User: The target is an Rv3235 family protein from Sinomonas, possibly a single domain of it: MPIASPTPRRLHAVGSDNERKWIAQLAGRITGAALEVLGGHRPVQQLAAWMPRDLLAALQLRASLSRKDTPGAAPELALIHRATTVLSSRATMIRPGIYEACAVASDQLRSRAVAMRLEYSRDSGWRVTALEIG

The starting nanobody, numbered sequentially along the chain: EVQLQASGGGLVQAGGSLRLSCAASGSGYEIVNMAWYRQSPGKERELVAKSFGKYTDYADSVKGRFTISNDAAKNTVDLQMNSLKPEDTAVYYCNARVIPSNTSDLVLEDVWGQGTQVTVSS

Modelled complex:
């Protein structure tokens, strides 16, 4: 049996179509994760590498308020949180090092659009600097 | 998982040059960036150079003497070290920050290679 010698995905050139596609994929992943935080089945700290503290805190607060508004505990709640699925994502470079991106994901209750701004810094790498959840 | 293989260390006279190389292999992860760190006895590990695409960052003590370069096709990062000084004597470590390839996990992980000794004699 041949042993696969898989290669991790390579670094991207700045401003390339590969960078744009990578940013769009990242935005989709962030969107899915953010909706899972809102649904109560992902700890917000898993987004800490990608979001500043104020965005993390805002997302956590929103998740806490959403769970308090949910009707009493029901068996179906555990099933609901399992199917967050990213339906689409796209990214547009505004200028080198800055993208605006949008993704749509389904969280079993509805499809939601999420818009974000991603900025590159030498100290932090890519970070979300603005986030809007529909 | 990702593994890092570093090579190129050794003994060199002051004023000389060495080239370190670090190759990443493995599956299930994407590399976000790669870097070289070093640690001298009694000191904390410090960043020497970092690379992500065309973005680079260098410690002040090595600017103008060291050059980091990457080869995206090979998933390697090299550190060309010129005009070496005895103060550059240290164990050099390759580092990669990685993220899982699937879309459900966004936790960044640090992967470290084994250290390689660089010794600069006067």
């Amino acid at each position: 049996m041949p042993i696969a010698s898989p290669t991790p995905r390579r670094l991207h050139a700045v401003g390339s179509d590969n960078e744009r596609k990578w940013i769009a994929q990242l935005a989709g992943r962030i969107t899915g994760a953010a909706l899972e935080v809102l649904g109560g089945h992902r700890p917000v700290q898993q987004l800490a590498a990608w979001m500043p503290r104020d965005l993390l805190a805002a997302l956590q607060l929103r998740a806490s308020l959403s769970r308090k508004d949910t009707p009493g505990a029901a068996p179906e709640l555990a099933l609901i949180h399992r199917a967050t699925t990213v339906l689409s994502s796209r990214a547009t470079m505004i200028r080198p090092g800055i993208y605006e991106a949008c993704a749509v994901a389904s969280d079993q209750l509805r499809s939601r659009a999420v818009a974000m701004r991603l900025e590159y810094s030498r100290d932090s790498g890519w970070r979300v600097t603005a986030l809007e959840i529909g | 998982e990702v593994q890092l293989q570093a090579s190129g260390g050794g003994l060199v006279q002051a004023g000389g040059s060495l080239r370190l190389s670090c190759a990443a292999s493995g599956s299930g992860y994407e590399i976000v960036n790669m870097a070289w760190y070093r640690q001298s006895p009694g000191k904390e590990r410090e960043l020497v150079a970092k690379s992500f695409g065309k973005y680079t960052d260098y410690a002040d003590s090595v600017k103008g003497r060291f050059t980091i370069s990457n080869d995206a096709a090979k998933n390697t990062v090299d550190l060309q070290m010129n005009s070496l000084k005895p103060e550059d004597t240290a164990v050099y470590y390759c580092n990669a920050r990685v993220i899982p390839s699937n879309t459900s996990d966004l936790v960044l992980e640090d992967v470290w290679g084994q250290g390689t000794q660089v010794t600069v004699s006067s």

Advisor: All structures and binding outcomes here are computed predictions, not laboratory measurements.

User: Is the nanobody with Gly26Ala+Ser51Arg predicted to bind less well than the starting design?

Advisor: Yes, weaker binding is predicted. The mutations add a methyl group in CDR1 and a long, positive side chain in CDR2. Neither design can be placed reliably on the target, so there are no contacts to explain the difference. The starting design stays.

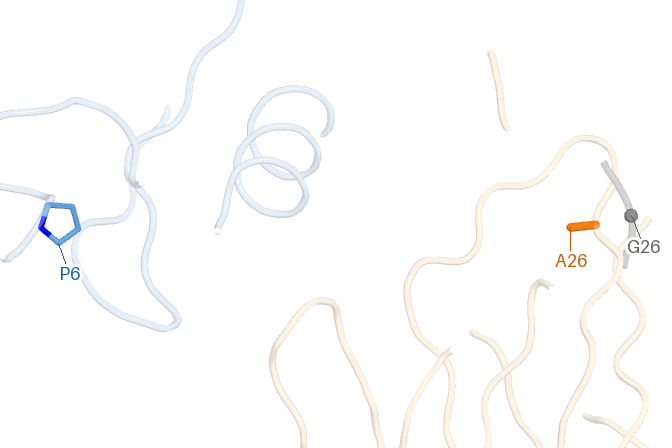
Gly26Ala near target Pro6, with the old side chain in gray, the new in orange and target residues in blue. Here and below, any dashes link polar atoms that lie close in one sampled model; the text follows the consensus of the predictions, so the two can differ.

User: After Asp57His+Thr103Ser, is the binder expected to bind more or less avidly?

Advisor: Far more avidly, the prediction says, and a defined binding pose emerges. In CDR2, His57 hydrogen-bonds to target Tyr120 and rests against both Tyr120 and Arg122, plausibly because its flat, polar ring can do both jobs. In CDR3, Ser103 only grazes target Arg29. This comparison alone cannot divide the credit, and both mutations carry forward in the best design so far.

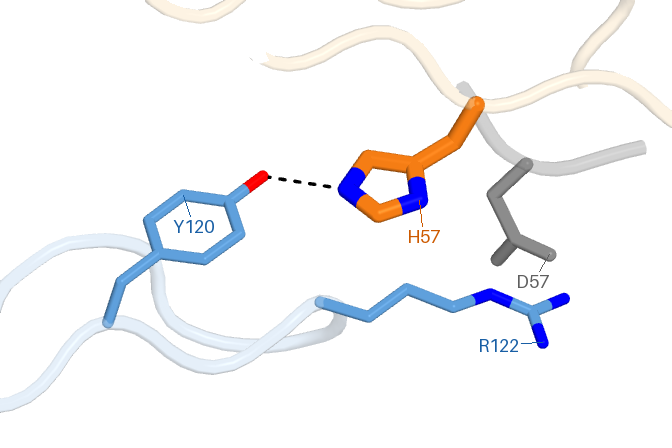
Asp57His with target Tyr120 and Arg122.

User: Is Phe52Leu+Tyr55Asp predicted to strengthen or weaken binding?

Advisor: It is predicted to weaken it greatly. In CDR2, Phe52 lies against target Tyr120, Gly125 and Trp126. The binder's Tyr55 contacts target Glu19, Tyr120 and Trp126, and hydrogen-bonds to Glu19 and the Gly97 backbone. The variant has no dependable pose. Removing both rings probably strips this aromatic patch of its partners, and aspartate may repel Glu19, but the effects cannot be separated.

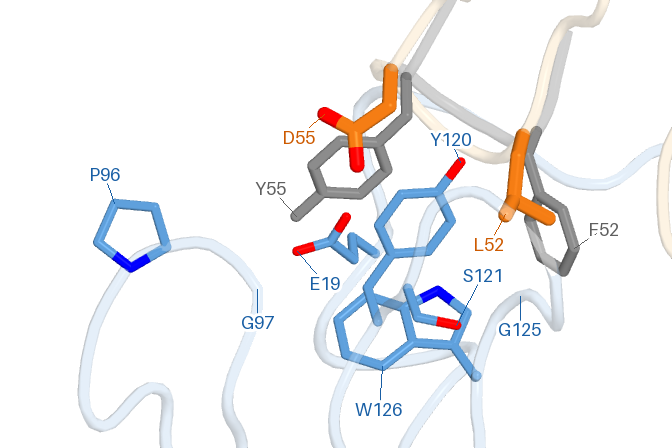
Phe52Leu+Tyr55Asp laid onto the earlier pose, with target residues including Glu19, Tyr120 and Trp126.

User: How would Leu106Tyr change engagement with the target?

Advisor: It sharply weakens predicted engagement. In CDR3, Leu106 nestles among target Arg29, Ile30 and Trp50, while its backbone hydrogen-bonds to Trp50. With tyrosine, the binder's placement becomes uncertain. A rigid ring tipped with a hydroxyl may not fit a largely nonpolar site that accommodates leucine.

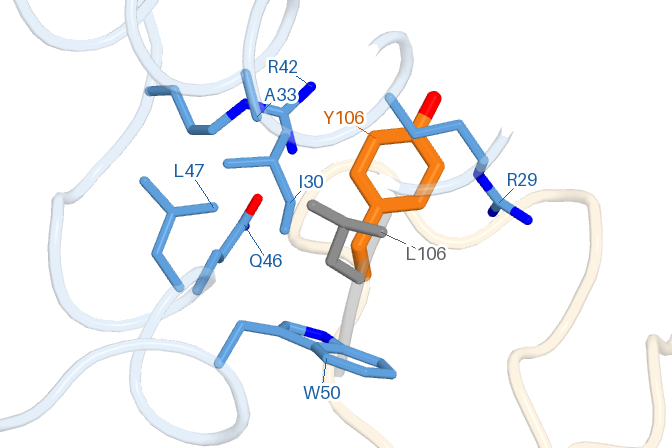
Leu106Tyr laid onto the earlier pose, with target residues including Arg29, Ile30 and Trp50.

User: Is the Thr56Ile+His57Tyr variant expected to bind less well than the best design so far?

Advisor: Yes, weaker binding is expected. CDR2 position 56 has no consistent target contact with either side chain. Tyr57 still leans on target Arg122 but loses histidine's hydrogen bond and packing with Tyr120. In CDR1, Glu30 also loses its salt bridge to target Arg29, and Val32 its contact with target Trp50. Position 57 is the likelier cause, though this pair does not isolate it.

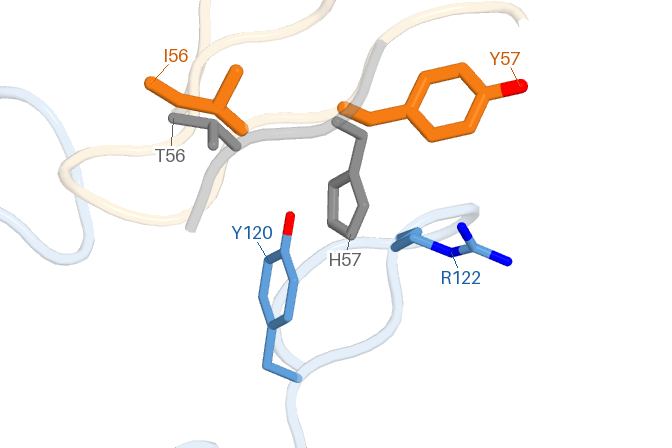
Thr56Ile+His57Tyr with target Tyr120 and Arg122.

User: After Phe52Trp+Asp105Pro, is modelled binding more or less avid?

Advisor: Much less avid, by prediction, and no trustworthy pose remains. Tryptophan may be too large for the place Phe52 occupies beside target Tyr120, Gly125 and Trp126. In CDR3, Asp105 hydrogen-bonds through its backbone to target Arg29, and proline could bend the loop away from that arrangement. Either mutation might be responsible.

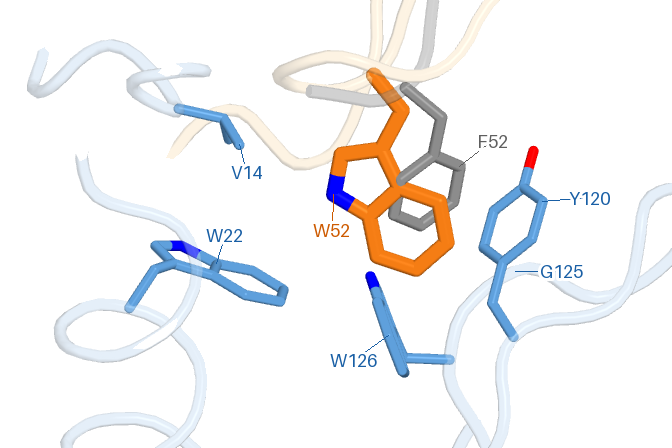
Phe52Trp laid onto the earlier pose, with target Val14, Trp22, Tyr120, Gly125 and Trp126.

User: Is Leu106Trp predicted to strengthen or weaken binding?

Advisor: It is predicted to weaken it severely. Leucine's fit against target Arg29, Ile30 and Trp50 gives way to an unresolved pose. Tryptophan is hydrophobic but much bulkier, so crowding is a reasonable inference, and that could also disturb the backbone hydrogen bond to Trp50.

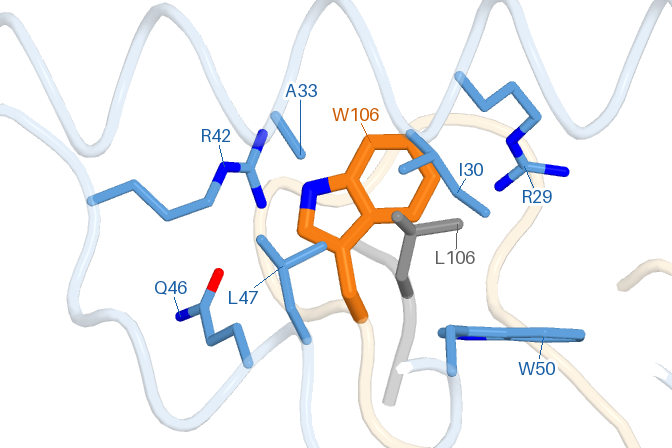
Leu106Trp laid onto the earlier pose, with target residues including Arg29, Ile30, Leu47 and Trp50.

User: How would His57Gln change engagement?

Advisor: It weakens modelled engagement. Gln57 merely brushes target Arg122 and gives up histidine's contacts with Tyr120. The binder's Tyr55 loses its hydrogen bond to the target's Gly97 backbone, although Leu106 gains contact with target Leu47. Glutamine offers hydrogen bonding without a ring, and tyrosine a larger ring, yet neither engages Tyr120. Histidine's compact shape and polarity may matter together.

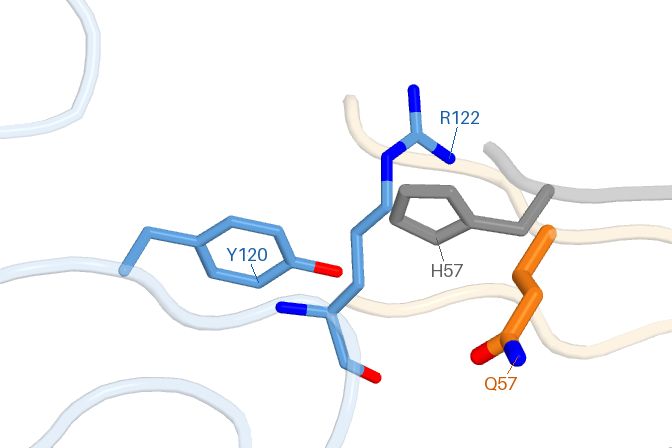
His57Gln with target Tyr120 and Arg122.

User: Is the Ser103Thr variant predicted to bind less well than the best design so far?

Advisor: No, comparable binding is predicted. Both small hydroxyl side chains only skim target Arg29. Because this restores the starting threonine and leaves His57 as the sole mutation, it shows that Asp57His accounts for the earlier large predicted gain. Ser103 stays.

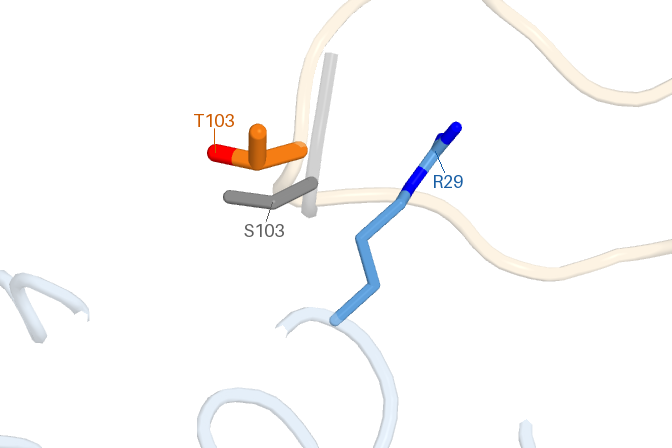
Ser103Thr with target Arg29.

User: After Val32Ala+Gly53Glu, is the binder expected to bind more or less avidly?

Advisor: Far less avidly, according to the prediction. Val32 in CDR1 sits against target Trp22 and Trp50, and Gly53 in CDR2 lightly touches target Val14. The variant cannot be positioned with confidence. Alanine may leave a hydrophobic gap, while glutamate adds bulk and charge where there was no side chain. Their separate effects are unknown.

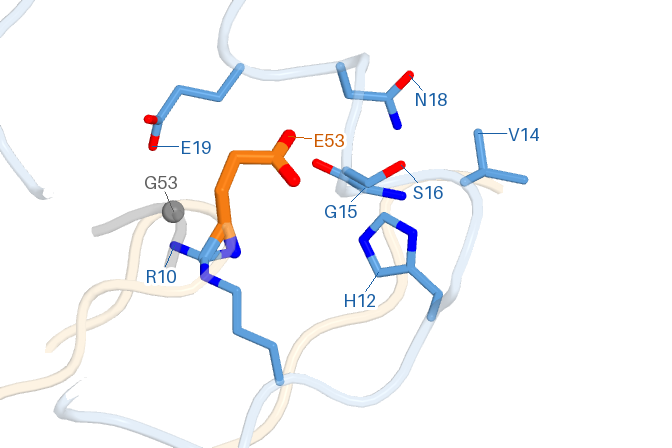
Gly53Glu with target residues including Val14, Ser16 and Glu19.

User: Is Leu106Phe predicted to strengthen or weaken binding?

Advisor: It is predicted to weaken it greatly, again without a reliable pose to replace leucine's contacts with target Arg29, Ile30 and Trp50. Phenylalanine lacks a hydroxyl, so tyrosine's polarity cannot be the common explanation. All three aromatic replacements fare badly, suggesting that the site suits a smaller, branched aliphatic side chain.

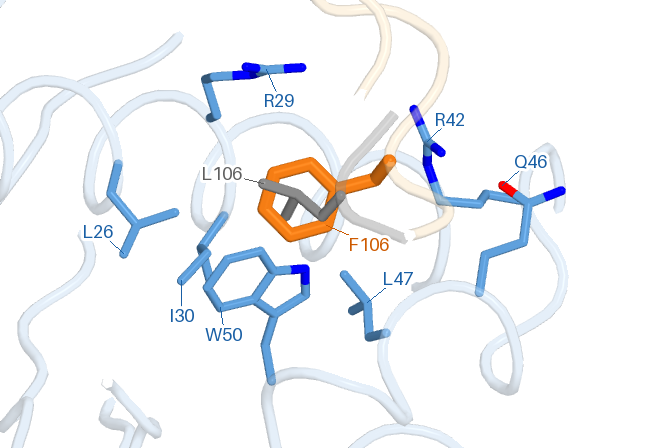
Leu106Phe with target residues including Leu26, Arg29, Ile30 and Trp50.

User: How would Ile99Leu change engagement?

Advisor: It strengthens predicted engagement. Both side chains at this CDR3 position lie against target Arg29 and Trp50. Elsewhere, the binder's Val32 loses contact with target Trp50, Tyr55 loses its bond to the target's Gly97 backbone, and framework Lys63 approaches the similarly charged target Arg122. These changes do not explain the gain, though leucine's different branching may fit better. Leu99 joins the best design so far.

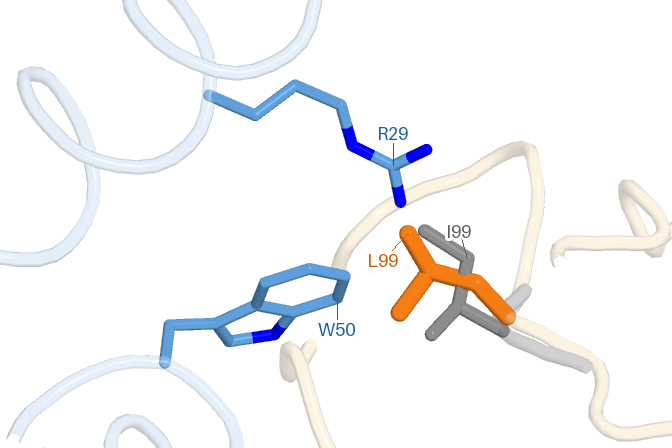
Ile99Leu with target Arg29 and Trp50.

User: Is the Lys50His variant expected to bind less well than that design?

Advisor: Yes, weaker binding is expected. Both residues at this CDR2 position hydrogen-bond to the backbone of target Arg122, but their neighbors respond. The binder's Lys54 loses its salt bridge to target Glu19, and His57 loses its hydrogen bond and packing with target Tyr120, although Tyr55 regains its bond to target Gly97. The shorter histidine may keep its own bond at the cost of shifting the loop.

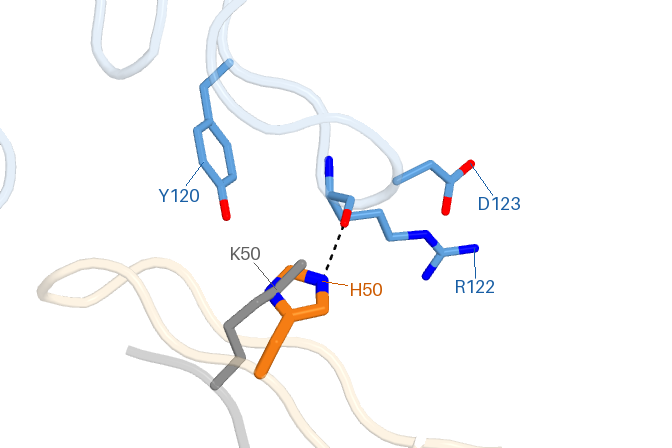
Lys50His with target Tyr120, Arg122 and Asp123.

User: After Gly26Gln+Ser103Thr, is computed binding more or less avid?

Advisor: Apparently neither, as predicted binding is about unchanged. CDR1 position 26 has no persistent target contact before or after. The pose shifts, Thr103 forms a backbone hydrogen bond to target Arg29 where serine only grazed it, and the binder's Glu30 gains a hydrogen bond to target Trp22. Extra bonds need not improve a design, and neither mutation is kept.

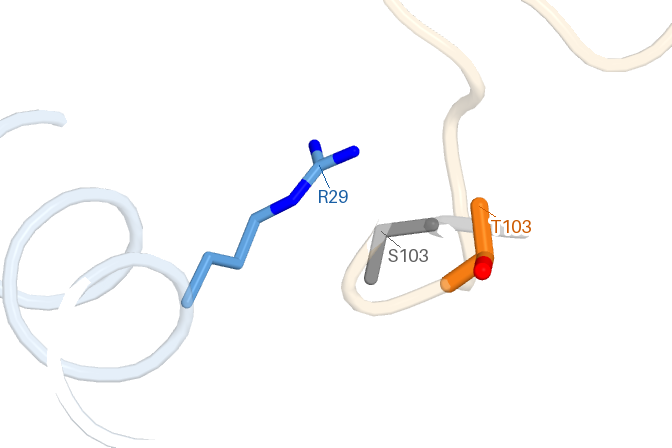
Ser103Thr beside target Arg29.

User: Is Met34Arg+Val98Leu predicted to strengthen or weaken binding?

Advisor: It is predicted to strengthen it. In CDR1, Arg34 just reaches target Ala13, where methionine had no regular contact. CDR3 position 98 has no lasting target contact with either residue. The clearer changes lie nearby: the binder's Ile31 forms backbone-to-backbone hydrogen bonds with target His12 and Val14, and Glu30 hydrogen-bonds to target Trp22. The mutations may act indirectly, settling CDR1 against the target's N-terminal segment. Neither can be credited alone, and both carry forward.

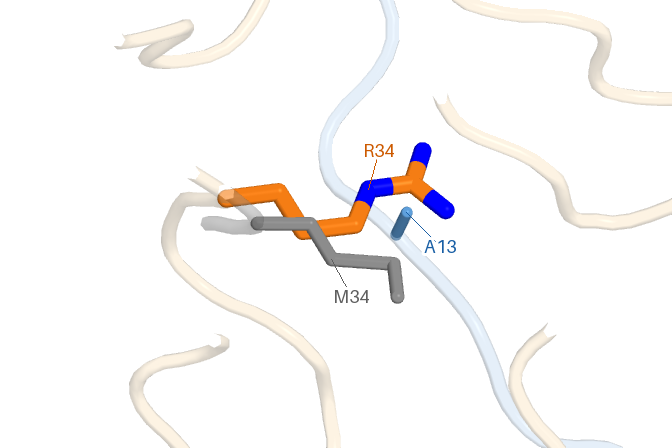
Met34Arg with target Ala13.

User: How would Glu30Phe change engagement?

Advisor: It greatly weakens modelled engagement. In CDR1, Glu30 both rests on target Trp22 and hydrogen-bonds to it, whereas the phenylalanine variant has no well-defined pose. Phenylalanine cannot accept that bond, and it removes a negative charge near target Arg29. This spot appears to need polar character despite the neighboring tryptophan.

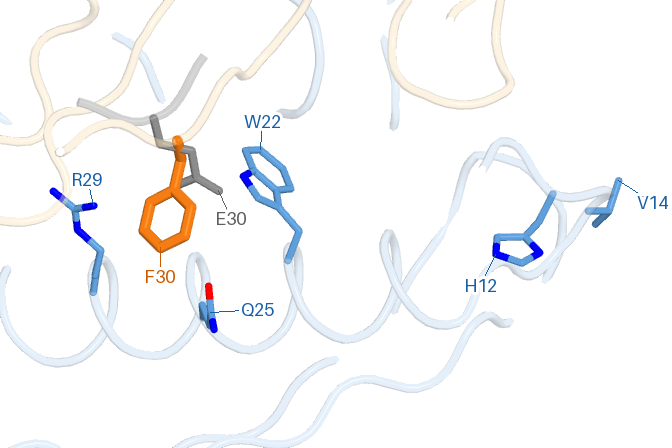
Glu30Phe with target His12, Val14, Trp22, Gln25 and Arg29.

User: Which design is best overall, and what does this target want from a binder?

Advisor: The best carries Met34Arg+Asp57His+Val98Leu+Ile99Leu+Thr103Ser. It is predicted to bind far better than the start, with moderate confidence in its interface.

Its sequence: EVQLQASGGGLVQAGGSLRLSCAASGSGYEIVNRAWYRQSPGKERELVAKSFGKYTHYADSVKGRFTISNDAAKNTVDLQMNSLKPEDTAVYYCNARLLPSNSSDLVLEDVWGQGTQVTVSS

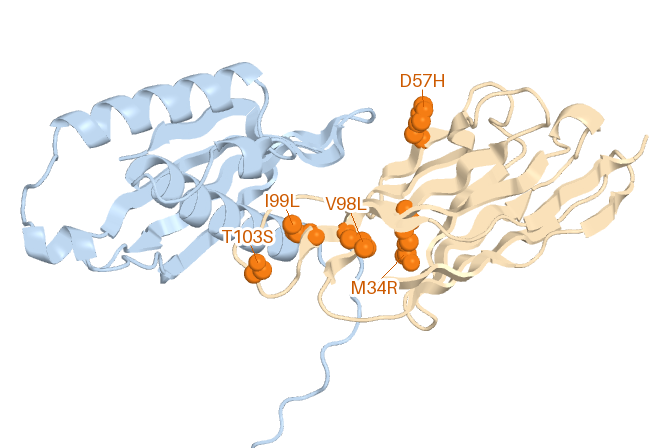
The whole final complex, with the target in pale blue, the binder in pale orange and side chains that differ from the start as orange spheres.

In CDR2, the predictions favor histidine at 57, the source of the largest gain. It first engages target Tyr120 and Arg122, and in the final design it rests on and hydrogen-bonds to Arg122. They also favor the long Lys50 reaching that arginine's backbone. Phe52 and Tyr55 cover the target's aromatic patch around Tyr120 and Trp126, though they were only changed in pairs of mutations, and Lys54 forms a salt bridge with target Glu19.

In CDR3, they favor leucines at 99 and 106 against target Arg29 and Trp50, supported by backbone hydrogen bonds from the loop to both. Position 103 accepts serine or threonine. In CDR1, they favor polar Glu30 and hydrophobic Val32 at target Trp22, with Ile31 pairing along the target's backbone at His12 and Val14. Arg34 and Leu98 are favored as a pair.

The predictions argue against aromatic rings at binder position 106, phenylalanine at 30, glutamine at 57 and histidine at 50. With less certainty about the individual mutations, they also discourage tyrosine at 57, resizing Phe52, aspartate at 55, proline at 105, shrinking Val32 and glutamate at 53.